# A nanobody against a Mucorineae cyclin-domain protein

The target is a cyclin N-terminal domain-containing protein from Mucorineae.

Target sequence: MSSTINTTQIVSHNPEAMLAFTTLTATNLLSCTNNINCKSLPPLNDFIQNLYHKKKRLSCAVKVFTLIYLLRLKSKLPDNARGGPDTPYRLFLAALLTSSKYLSESGTGLTSTQLSSLVHHAYTPKEINRMERSFLGLLRYDLWVSSKDIQSFIEHYGSFIQTDIHHVYLPLHGVSLLK

Starting nanobody, numbered sequentially along its chain: QVQLVESGGGLVQAGGSLRLSCAASGRTSRLFYMGWFRQAQGKEREFVATIDLLSNIAYYTNSVKGRFTISRDDATNTVYLQMNSLKPEDTAIYYCAADINALSIGIDDPDYYDYWGQGTQVTVSS

Predicted complex (target, then binder):
């Protein structure tokens, strides 16, 4: 007798809408200073676009979880929180790395070394690891994302970013479900 | 653990100058920011200045811009606050603070700093 499990598959129909919303979310998460003297960074939209273009195997789920974690962090920060001039870039990288590690799916295993290379070493692997640690601490390690959390996100933002949920039933034969 | 030791406080006449120092010891390789807060009698602790230890970019509260300069000595784990054109309103206990997060969130918020010195009194007489 075969059994099945129900899995949620997230499907993006408009990569540019996803990119724009990710850029907006990271930019507007908190007030940031304009004093940027130390890094020659492209505009944030281009920074994210170039990374997503080079790493085409990033699943839509990783991109959506990046947004979920950014919005979750926003809800945990004081309304008057302030950041530095490159905080939006740091937030994006930390959220992306966290999401990739959380989802640990075939073809999506990002490391800080890979991220550093993908952004032309604008940040070292050591810096990216520190950003991830800080991001996790500020989230208070609130990483669990339920099916209800995904559904709520898609209900609120899905039409805007043209992203849907599909339920996929998989056979449960030969699969060990470990925590 | 990081320990912070301030020095350089004292009594000075209005218009004068003081230089505060903050020496950090312990596990200092993980510090991202070091800065200064101050607390006048009967008031809340307020942001003065902070410096990003990787980029050397400094940030100041508006009331001290142009009068105070924060700097660091790369050879030692020491941060300085040069205070010029001092006013009686600058009278306070000055605290050194270190380490926020690698996202640079909360650079002007005392709740985001992990390590604190015991403070040094600065008194500006009229």
């Amino acid at each position: 007798m075969s059994s099945t499990i129900n899995t949620t598959q997230i499907v993006s129909h408009n990569p540019e809408a996803m990119l724009a919303f990710t850029t907006l979310t990271a930019t507007n998460l908190l007030s940031c200073t304009n004093n940027i003297n130390c890094k020659s960074l492209p505009p944030l939209n281009d920074f994210i676009q170039n990374l997503y273009h080079k790493k085409k195997r990033l699943s839509c789920a990783v991109k959506v979880f990046t947004l979920i974690y950014l919005l979750r962090l926003k809800s945990k920060l004081p309304d008057n929180a302030r950041g530095g001039p490159d905080t939006p870039y740091r937030l994006f990288l930390a959220a992306l790395l966290t999401s990739s590690k959380y989802l640990s799916e075939s073809g999506t295993g990002l490391t800080s070394t890979q991220l550093s290379s993908l952004v032309h070493h604008a940040y070292t692997p050591k810096e990216i690891n520190r950003m991830e640690r800080s991001f996790l601490g500020l989230l208070r390690y609130d990483l669990w994302v339920s099916s209800k959390d995904i559904q709520s996100f898609i209900e609120h933002y899905g039409s805007f970013i043209q992203t849907d949920i599909h339920h996929v039933y998989l056979p449960l034969h030969g699969v060990s479900l470990l925590k | 653990q990081v320990q912070l030791v301030e020095s350089g406080g004292g009594l000075v006449q209005a218009g004068g100058s003081l230089r505060l120092s903050c020496a950090a010891s312990g596990r200092t390789s993980r510090l991202f920011y070091m800065g200064w807060f101050r607390q006048a009698q009967g008031k809340e602790r307020e942001f003065v200045a902070t410096i990003d230890l990787l980029s050397n970019i400094a940030y100041y509260t508006n009331s001290v811009k142009g009068r105070f300069t924060i700097s660091r000595d790369d050879a030692t784990n020491t941060v300085y606050l040069q205070m010029n054109s001092l006013k009686p309103e600058d009278t306070a206990i000055y605290y050194c603070a270190a380490d926020i997060n690698a996202l640079s969130i909360g650079i002007d918020d005392p709740d985001y700093y992990d390590y604190w010195g015991q403070g040094t009194q600065v008194t500006v007489s009229s």

All structures and binding changes here are computed predictions, not measurements.

## CDR1, CDR2 and the CDR3 backbone

Round 1. Binder S29 has no steady contact, F32 rests against target R130, and G106 hydrogen-bonds to target R82, backbone to backbone. Are S to E at position 29, F to E at 32 and G to W at 106 likely to make the binder stickier?

Result: No, likely less sticky. W106 keeps the bond and leans on R82, but E32 only grazes target R90. The pose shifts and CDR2 loses contacts, which may explain the decline.

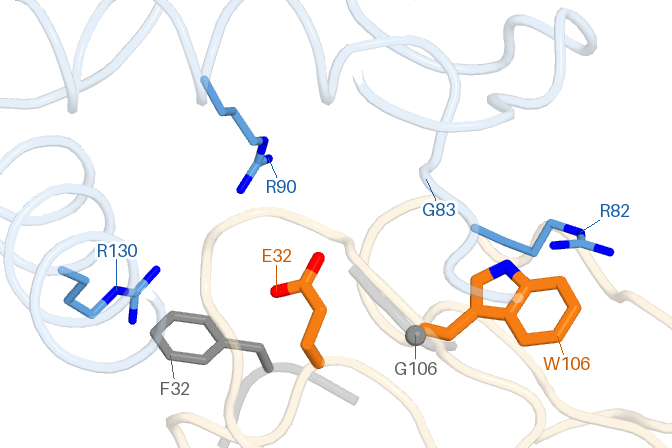
G to W at 106 and F to E at 32 near target R82, R90 and R130, with old side chains gray, new ones orange and target residues blue. These views use one predicted model apiece and draw its polar contacts as dashes; the text counts only contacts that most of the models share.

Round 2. In CDR2, S55 makes no steady contact and I57 meets target C38; in CDR3, D108 forms a salt bridge with target R82. Is predicted binding lower or higher after S to W at position 55, I to L at 57 and D to Q at 108?

Result: Much lower. No reliable pose emerges, so contacts cannot identify the cause.

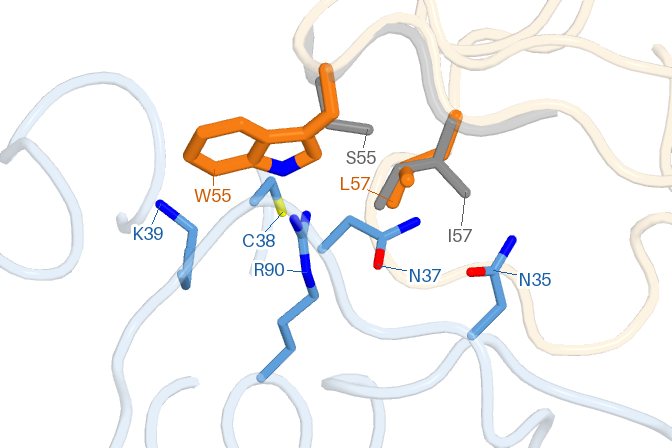
S to W at 55 and I to L at 57, laid onto the earlier pose near target N35, C38 and K39.

Round 3. Binder R30 lies near the like-charged target R133, S104 bonds to target G84 through the backbones, and Y112 brushes target L77 and P78. How is modelled binding affected by R to S at position 30, S to G at 104 and Y to N at 112?

Result: It isn't, really, and the incumbent stays. S30 gains a backbone bond to target R130, while G104 loses its bond, N112 loses contact and D108's salt bridge disappears. Gains and losses may cancel.

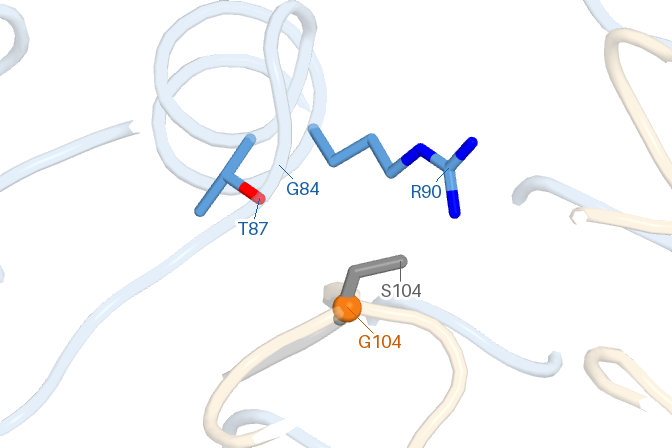
S to G at 104 beside target G84, T87 and R90.

Round 4. Binder D52 has no steady partner, S104 bonds to target G84, and Y112 skims target L77 and P78. Which direction does predicted binding move with D to N at position 52, S to G at 104 and Y to F at 112?

Result: Sharply upward, and all three enter the incumbent. N52 makes no steady contact, G104 keeps the bond, and F112 settles against P78. Dropping the hydroxyl plausibly suits that nonpolar proline ring, though no mutation is isolated.

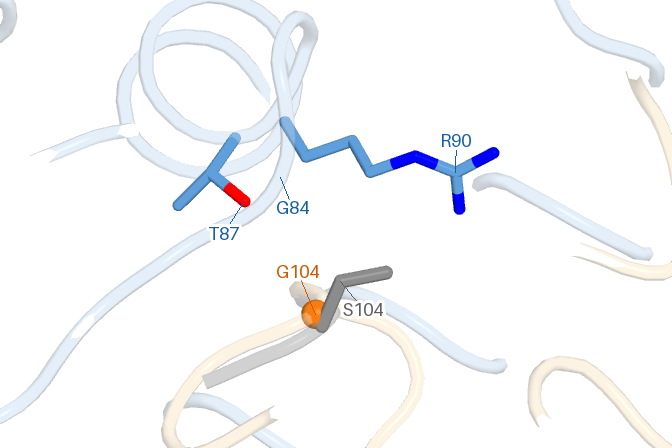
S to G at 104 with target G84, T87 and R90.

## CDR3 and the neighboring loops

Round 5. Binder R30 grazes target R130, while I57 and I100 now lack steady contacts. Are R to I at position 30, I to T at 57 and I to G at 100 likely to make the binder stickier?

Result: No, likely far less sticky. I30 loses contact, T57 brushes target C38, and G100's backbone bonds to target S134. The pose shifts and binder I107 loses its backbone bond to target R82, perhaps because glycine loosens CDR3.

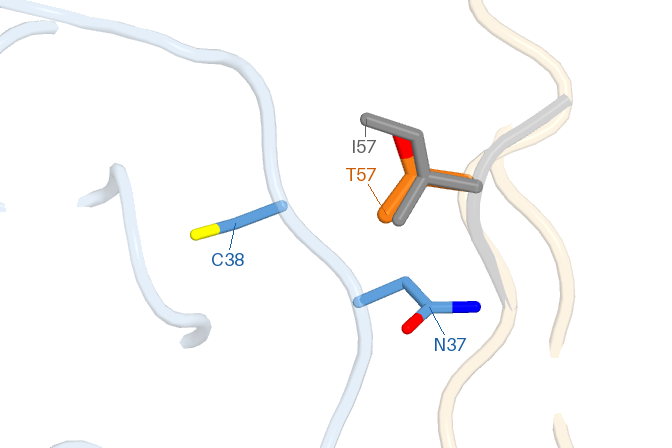
I to T at 57 near target N37 and C38, with the old binder laid onto the new pose.

Round 6. Binder D109 only skims target P78, R30 grazes target R130, and I100 has no steady partner. Is predicted binding lower or higher after R to I at position 30, I to G at 100 and D to Q at 109?

Result: Lower. Q109 bonds to the backbone of target N80 and R82, but I30 and G100 make little contact and binder I105 leaves target L77. The pair shared with round 5 may be the liability.

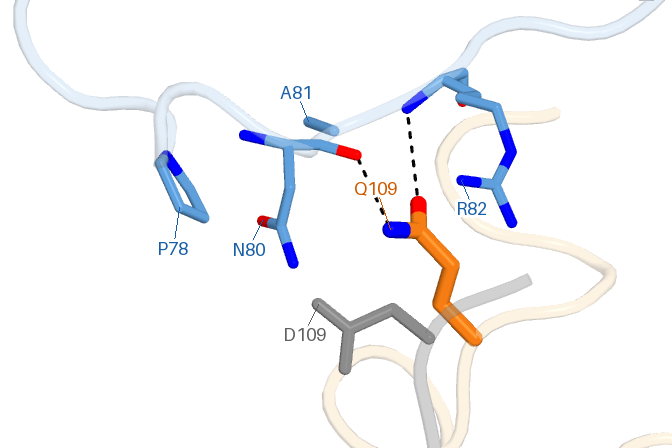
D to Q at 109 beside target P78, N80, A81 and R82.

Round 7. Binder Y59 lies against target T33 and P85, D99 has no steady contact, and G104 bonds to target G84. How is modelled binding affected by Y to S at position 59, D to W at 99 and G to Q at 104?

Result: Very negatively. S59 bonds to target R82, W99 reaches target L138, and Q104 keeps its bond while pressing on target R90. Losing the tyrosine ring or crowding R90 might outweigh these additions.

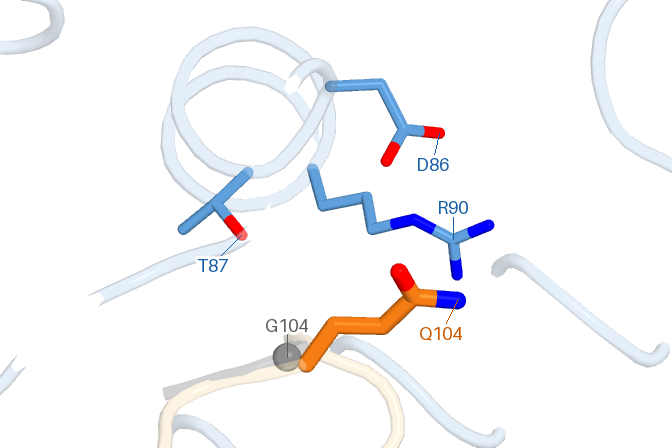
G to Q at 104 near target D86, T87 and R90.

Round 8. Binder L103 nestles among target R90, L91, M131, S134 and F135, Y59 meets target T33 and P85, and F112 meets target P78. Which direction does predicted binding move with Y to F at position 59, L to F at 103 and F to R at 112?

Result: Steeply downward, with no trustworthy pose. Phenylalanine may overfill the leucine's pocket, or arginine may suit the proline poorly.

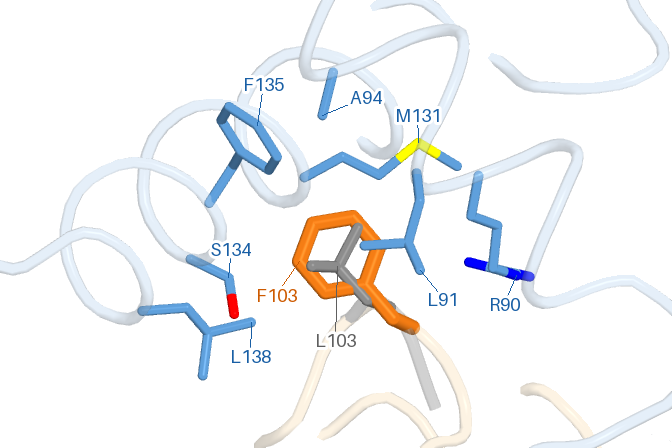
L to F at 103 among target R90, L91, M131, F135 and L138.

Round 9. Binder F32 now rests on target R90, D99 has no steady contact, and D109 skims target P78. Are F to A at position 32, D to L at 99 and D to Q at 109 likely to make the binder stickier?

Result: Yes, likely stickier, and all three join the incumbent. A32 grazes target R130 and L99 makes no steady contact. Q109 lies along target A81 and R82 and bonds to the N80 and R82 backbone, where its amide can donate hydrogens that aspartate lacks. The pose shifts, letting CDR1's backbone bond to R130, possibly helped by the smaller alanine.

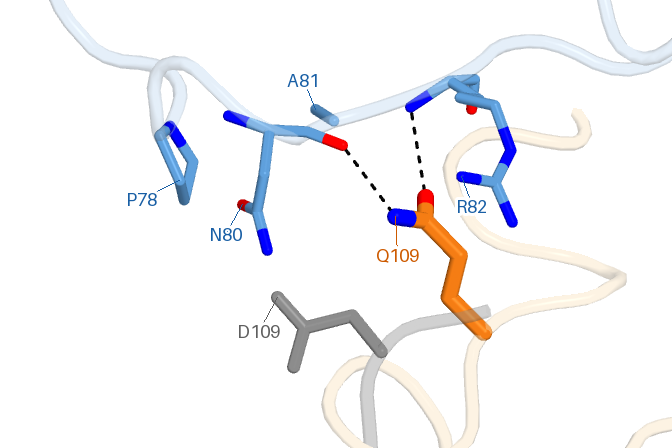
D to Q at 109 with target P78, N80, A81 and R82.

## The CDR3 flank and target P78 to R82

Round 10. Binder N52 brushes target R90 and E127, D108 touches target T33 and pairs with R82, and F112 covers target P78 and A81. Is predicted binding lower or higher after N to D at position 52, D to R at 108 and F to T at 112?

Result: Much lower. D52 pairs with R90 but approaches the like-charged E127, R108 loses the salt bridge, and T112 loses contact. Charge mismatch and the missing ring are both plausible costs.

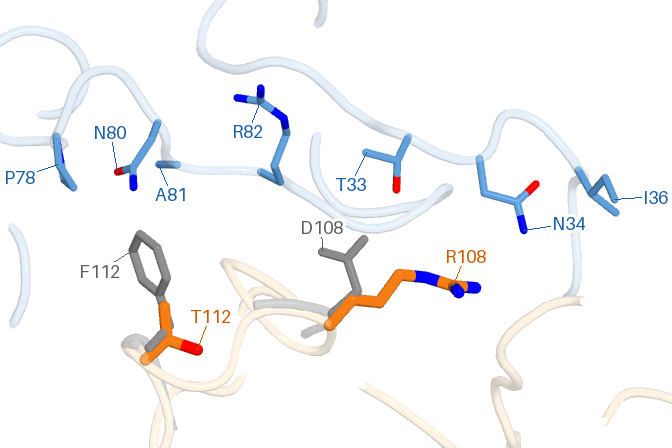
D to R at 108 and F to T at 112 near target T33, P78, A81 and R82.

Round 11. Binder S55 grazes target E127, G106 bonds to target R82, and F112 covers target P78 and A81. How is modelled binding affected by S to P at position 55, G to Y at 106 and F to Y at 112?

Result: Very negatively. P55 makes only glancing contacts. Y106 keeps its bond and occupies P78 and A81, while Y112 loses them, suggesting that the rings compete for one patch.

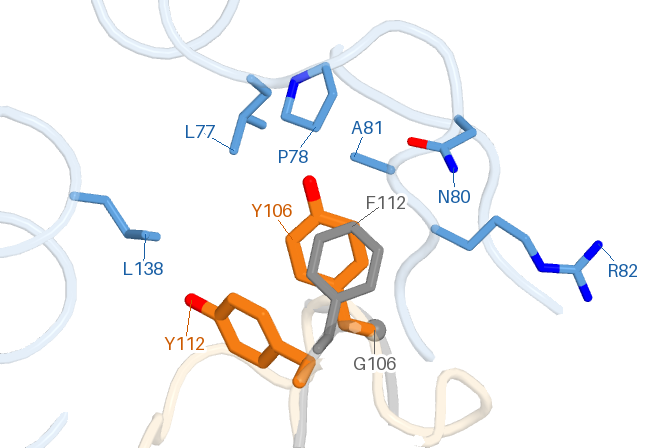
G to Y at 106 and F to Y at 112 near target P78, A81 and R82.

Round 12. Binder S29 and R30 bond to target R130 through their backbones, and D108 touches target T33 and pairs with R82. Which direction does predicted binding move with S to F at position 29, R to I at 30 and D to E at 108?

Result: Nowhere; it stays about flat, and the incumbent remains. Both backbone bonds survive, apparently indifferent to these side chains. E108 trades the salt bridge for a hydrogen bond to T33.

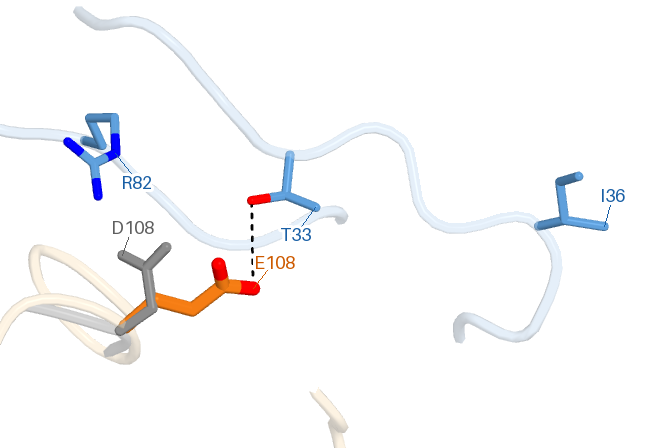
D to E at 108 near target T33, I36 and R82.

## The CDR3 tip and its surroundings

Round 13. Binder A102 bonds through its backbone to target R90 and S134, L103 fills its pocket and bonds to target T87, and I107 touches target G84. Are A to E at position 102, L to P at 103 and I to H at 107 likely to make the binder stickier?

Result: No, likely far less sticky. The pose shifts, E102 pairs with R90, and H107 meets target G83. P103 retains only target L91; proline's stubby ring and missing backbone NH probably undermine the anchor.

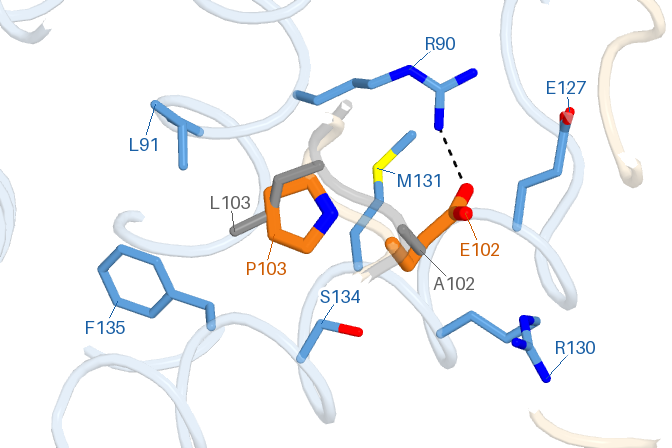
L to P at 103 and A to E at 102 among target R90, L91, M131 and F135.

Round 14. Binder N52 brushes target R90 and E127, Q109 bonds to target N80 and R82, and F112 covers target P78 and A81. Is predicted binding lower or higher after N to D at position 52, Q to D at 109 and F to Y at 112?

Result: Much lower. D52 again pairs with R90 while nearing E127, D109 loses contact, and Y112 only grazes its patch. These reversions suggest that at least one of the three incumbent residues matters.

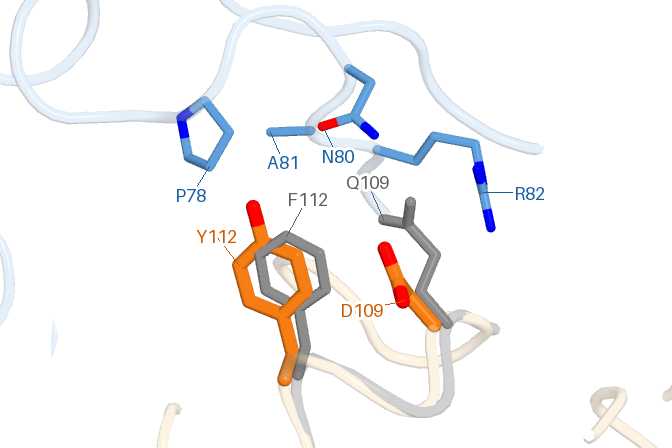
F to Y at 112 and Q to D at 109 near target P78, N80, A81 and R82.

Round 15. Binder L31 and G106 make backbone bonds to target R130 and R82 respectively, and I107 touches target G84. How is modelled binding affected by L to F at position 31, G to S at 106 and I to L at 107?

Result: Very negatively. S106 keeps its bond, but the pose shifts and L107 moves onto target P78 and A81. CDR1 loses its bonds to R130, a likely cost.

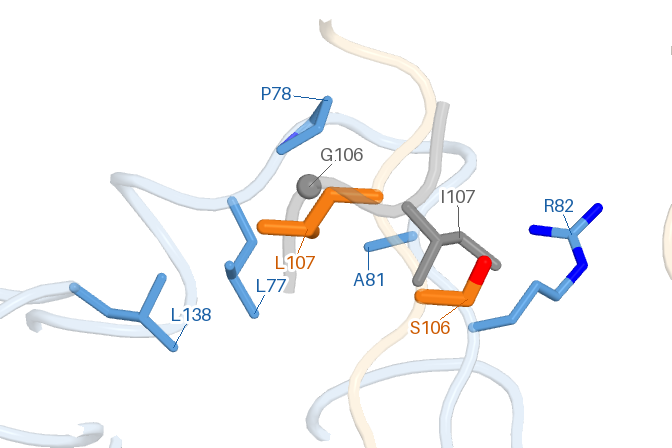
I to L at 107 and G to S at 106 near target P78, A81 and R82, with the old binder laid onto the new pose.

Round 16. Binder S29 bonds to target R130, Y33 grazes target R90, and I100 skims target R130 and S134. Which direction does predicted binding move with S to H at position 29, Y to F at 33 and I to V at 100?

Result: Essentially nowhere, so the incumbent stays. F33 and V100 keep their light contacts, while H29 and G104 lose their bonds. New bonds from binder N52 and S55 to target E127 may compensate.

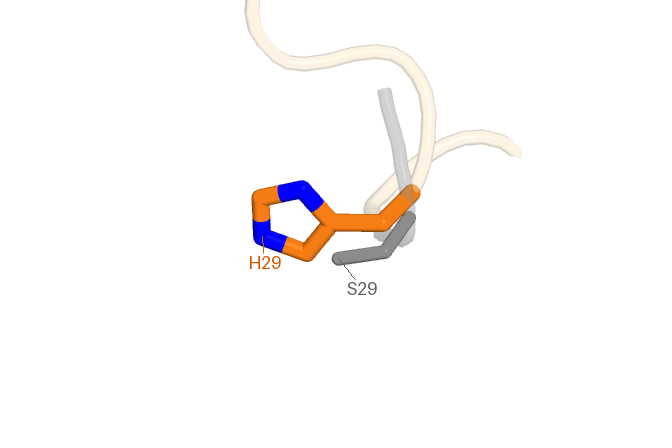
S to H at 29, with no target residue close enough to draw.

## The whole interface

The best design comes from round 9 and is predicted to bind far better than the start. It carries A32, N52, L99, G104, Q109 and F112: QVQLVESGGGLVQAGGSLRLSCAASGRTSRLAYMGWFRQAQGKEREFVATINLLSNIAYYTNSVKGRFTISRDDATNTVYLQMNSLKPEDTAIYYCAALINALGIGIDQPDFYDYWGQGTQVTVSS

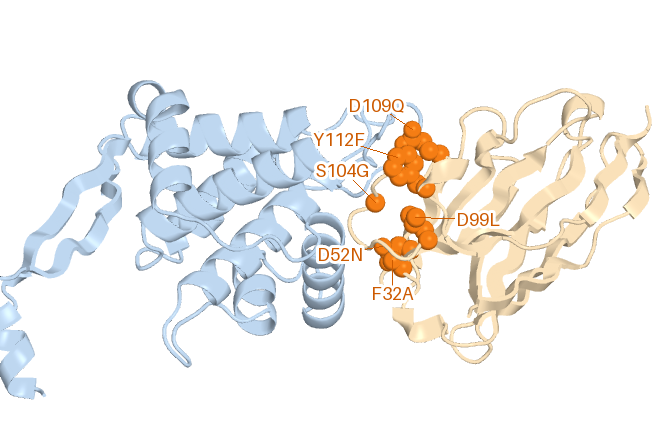
The final complex, target pale blue and binder pale orange, with side chains that differ from the start as orange spheres.

The predictions favor a CDR3 anchored by L103 in the pocket around target L91, M131 and F135, with nonpolar I105 against target L30 and L77. Small residues at binder positions 102, 104 and 106 seem to suit backbone bonding to target R90, S134, G84 and R82. Further along, the favored choices are an amide at 109 for the target's N80 and R82 backbone, phenylalanine at 112 for target P78 and A81, and either acid at 108.

Outside CDR3, the models favor keeping Y59 against target P85, neutral N52 near target R90 and E127, and CDR1's backbone beside target R130, where binder positions 29 and 30 tolerate change.

They disfavor proline or phenylalanine at 103, replacing G106, arginine at 108, and returning to aspartate at 52 or tyrosine at 112. Because mutations always come in groups, each preference remains an inference.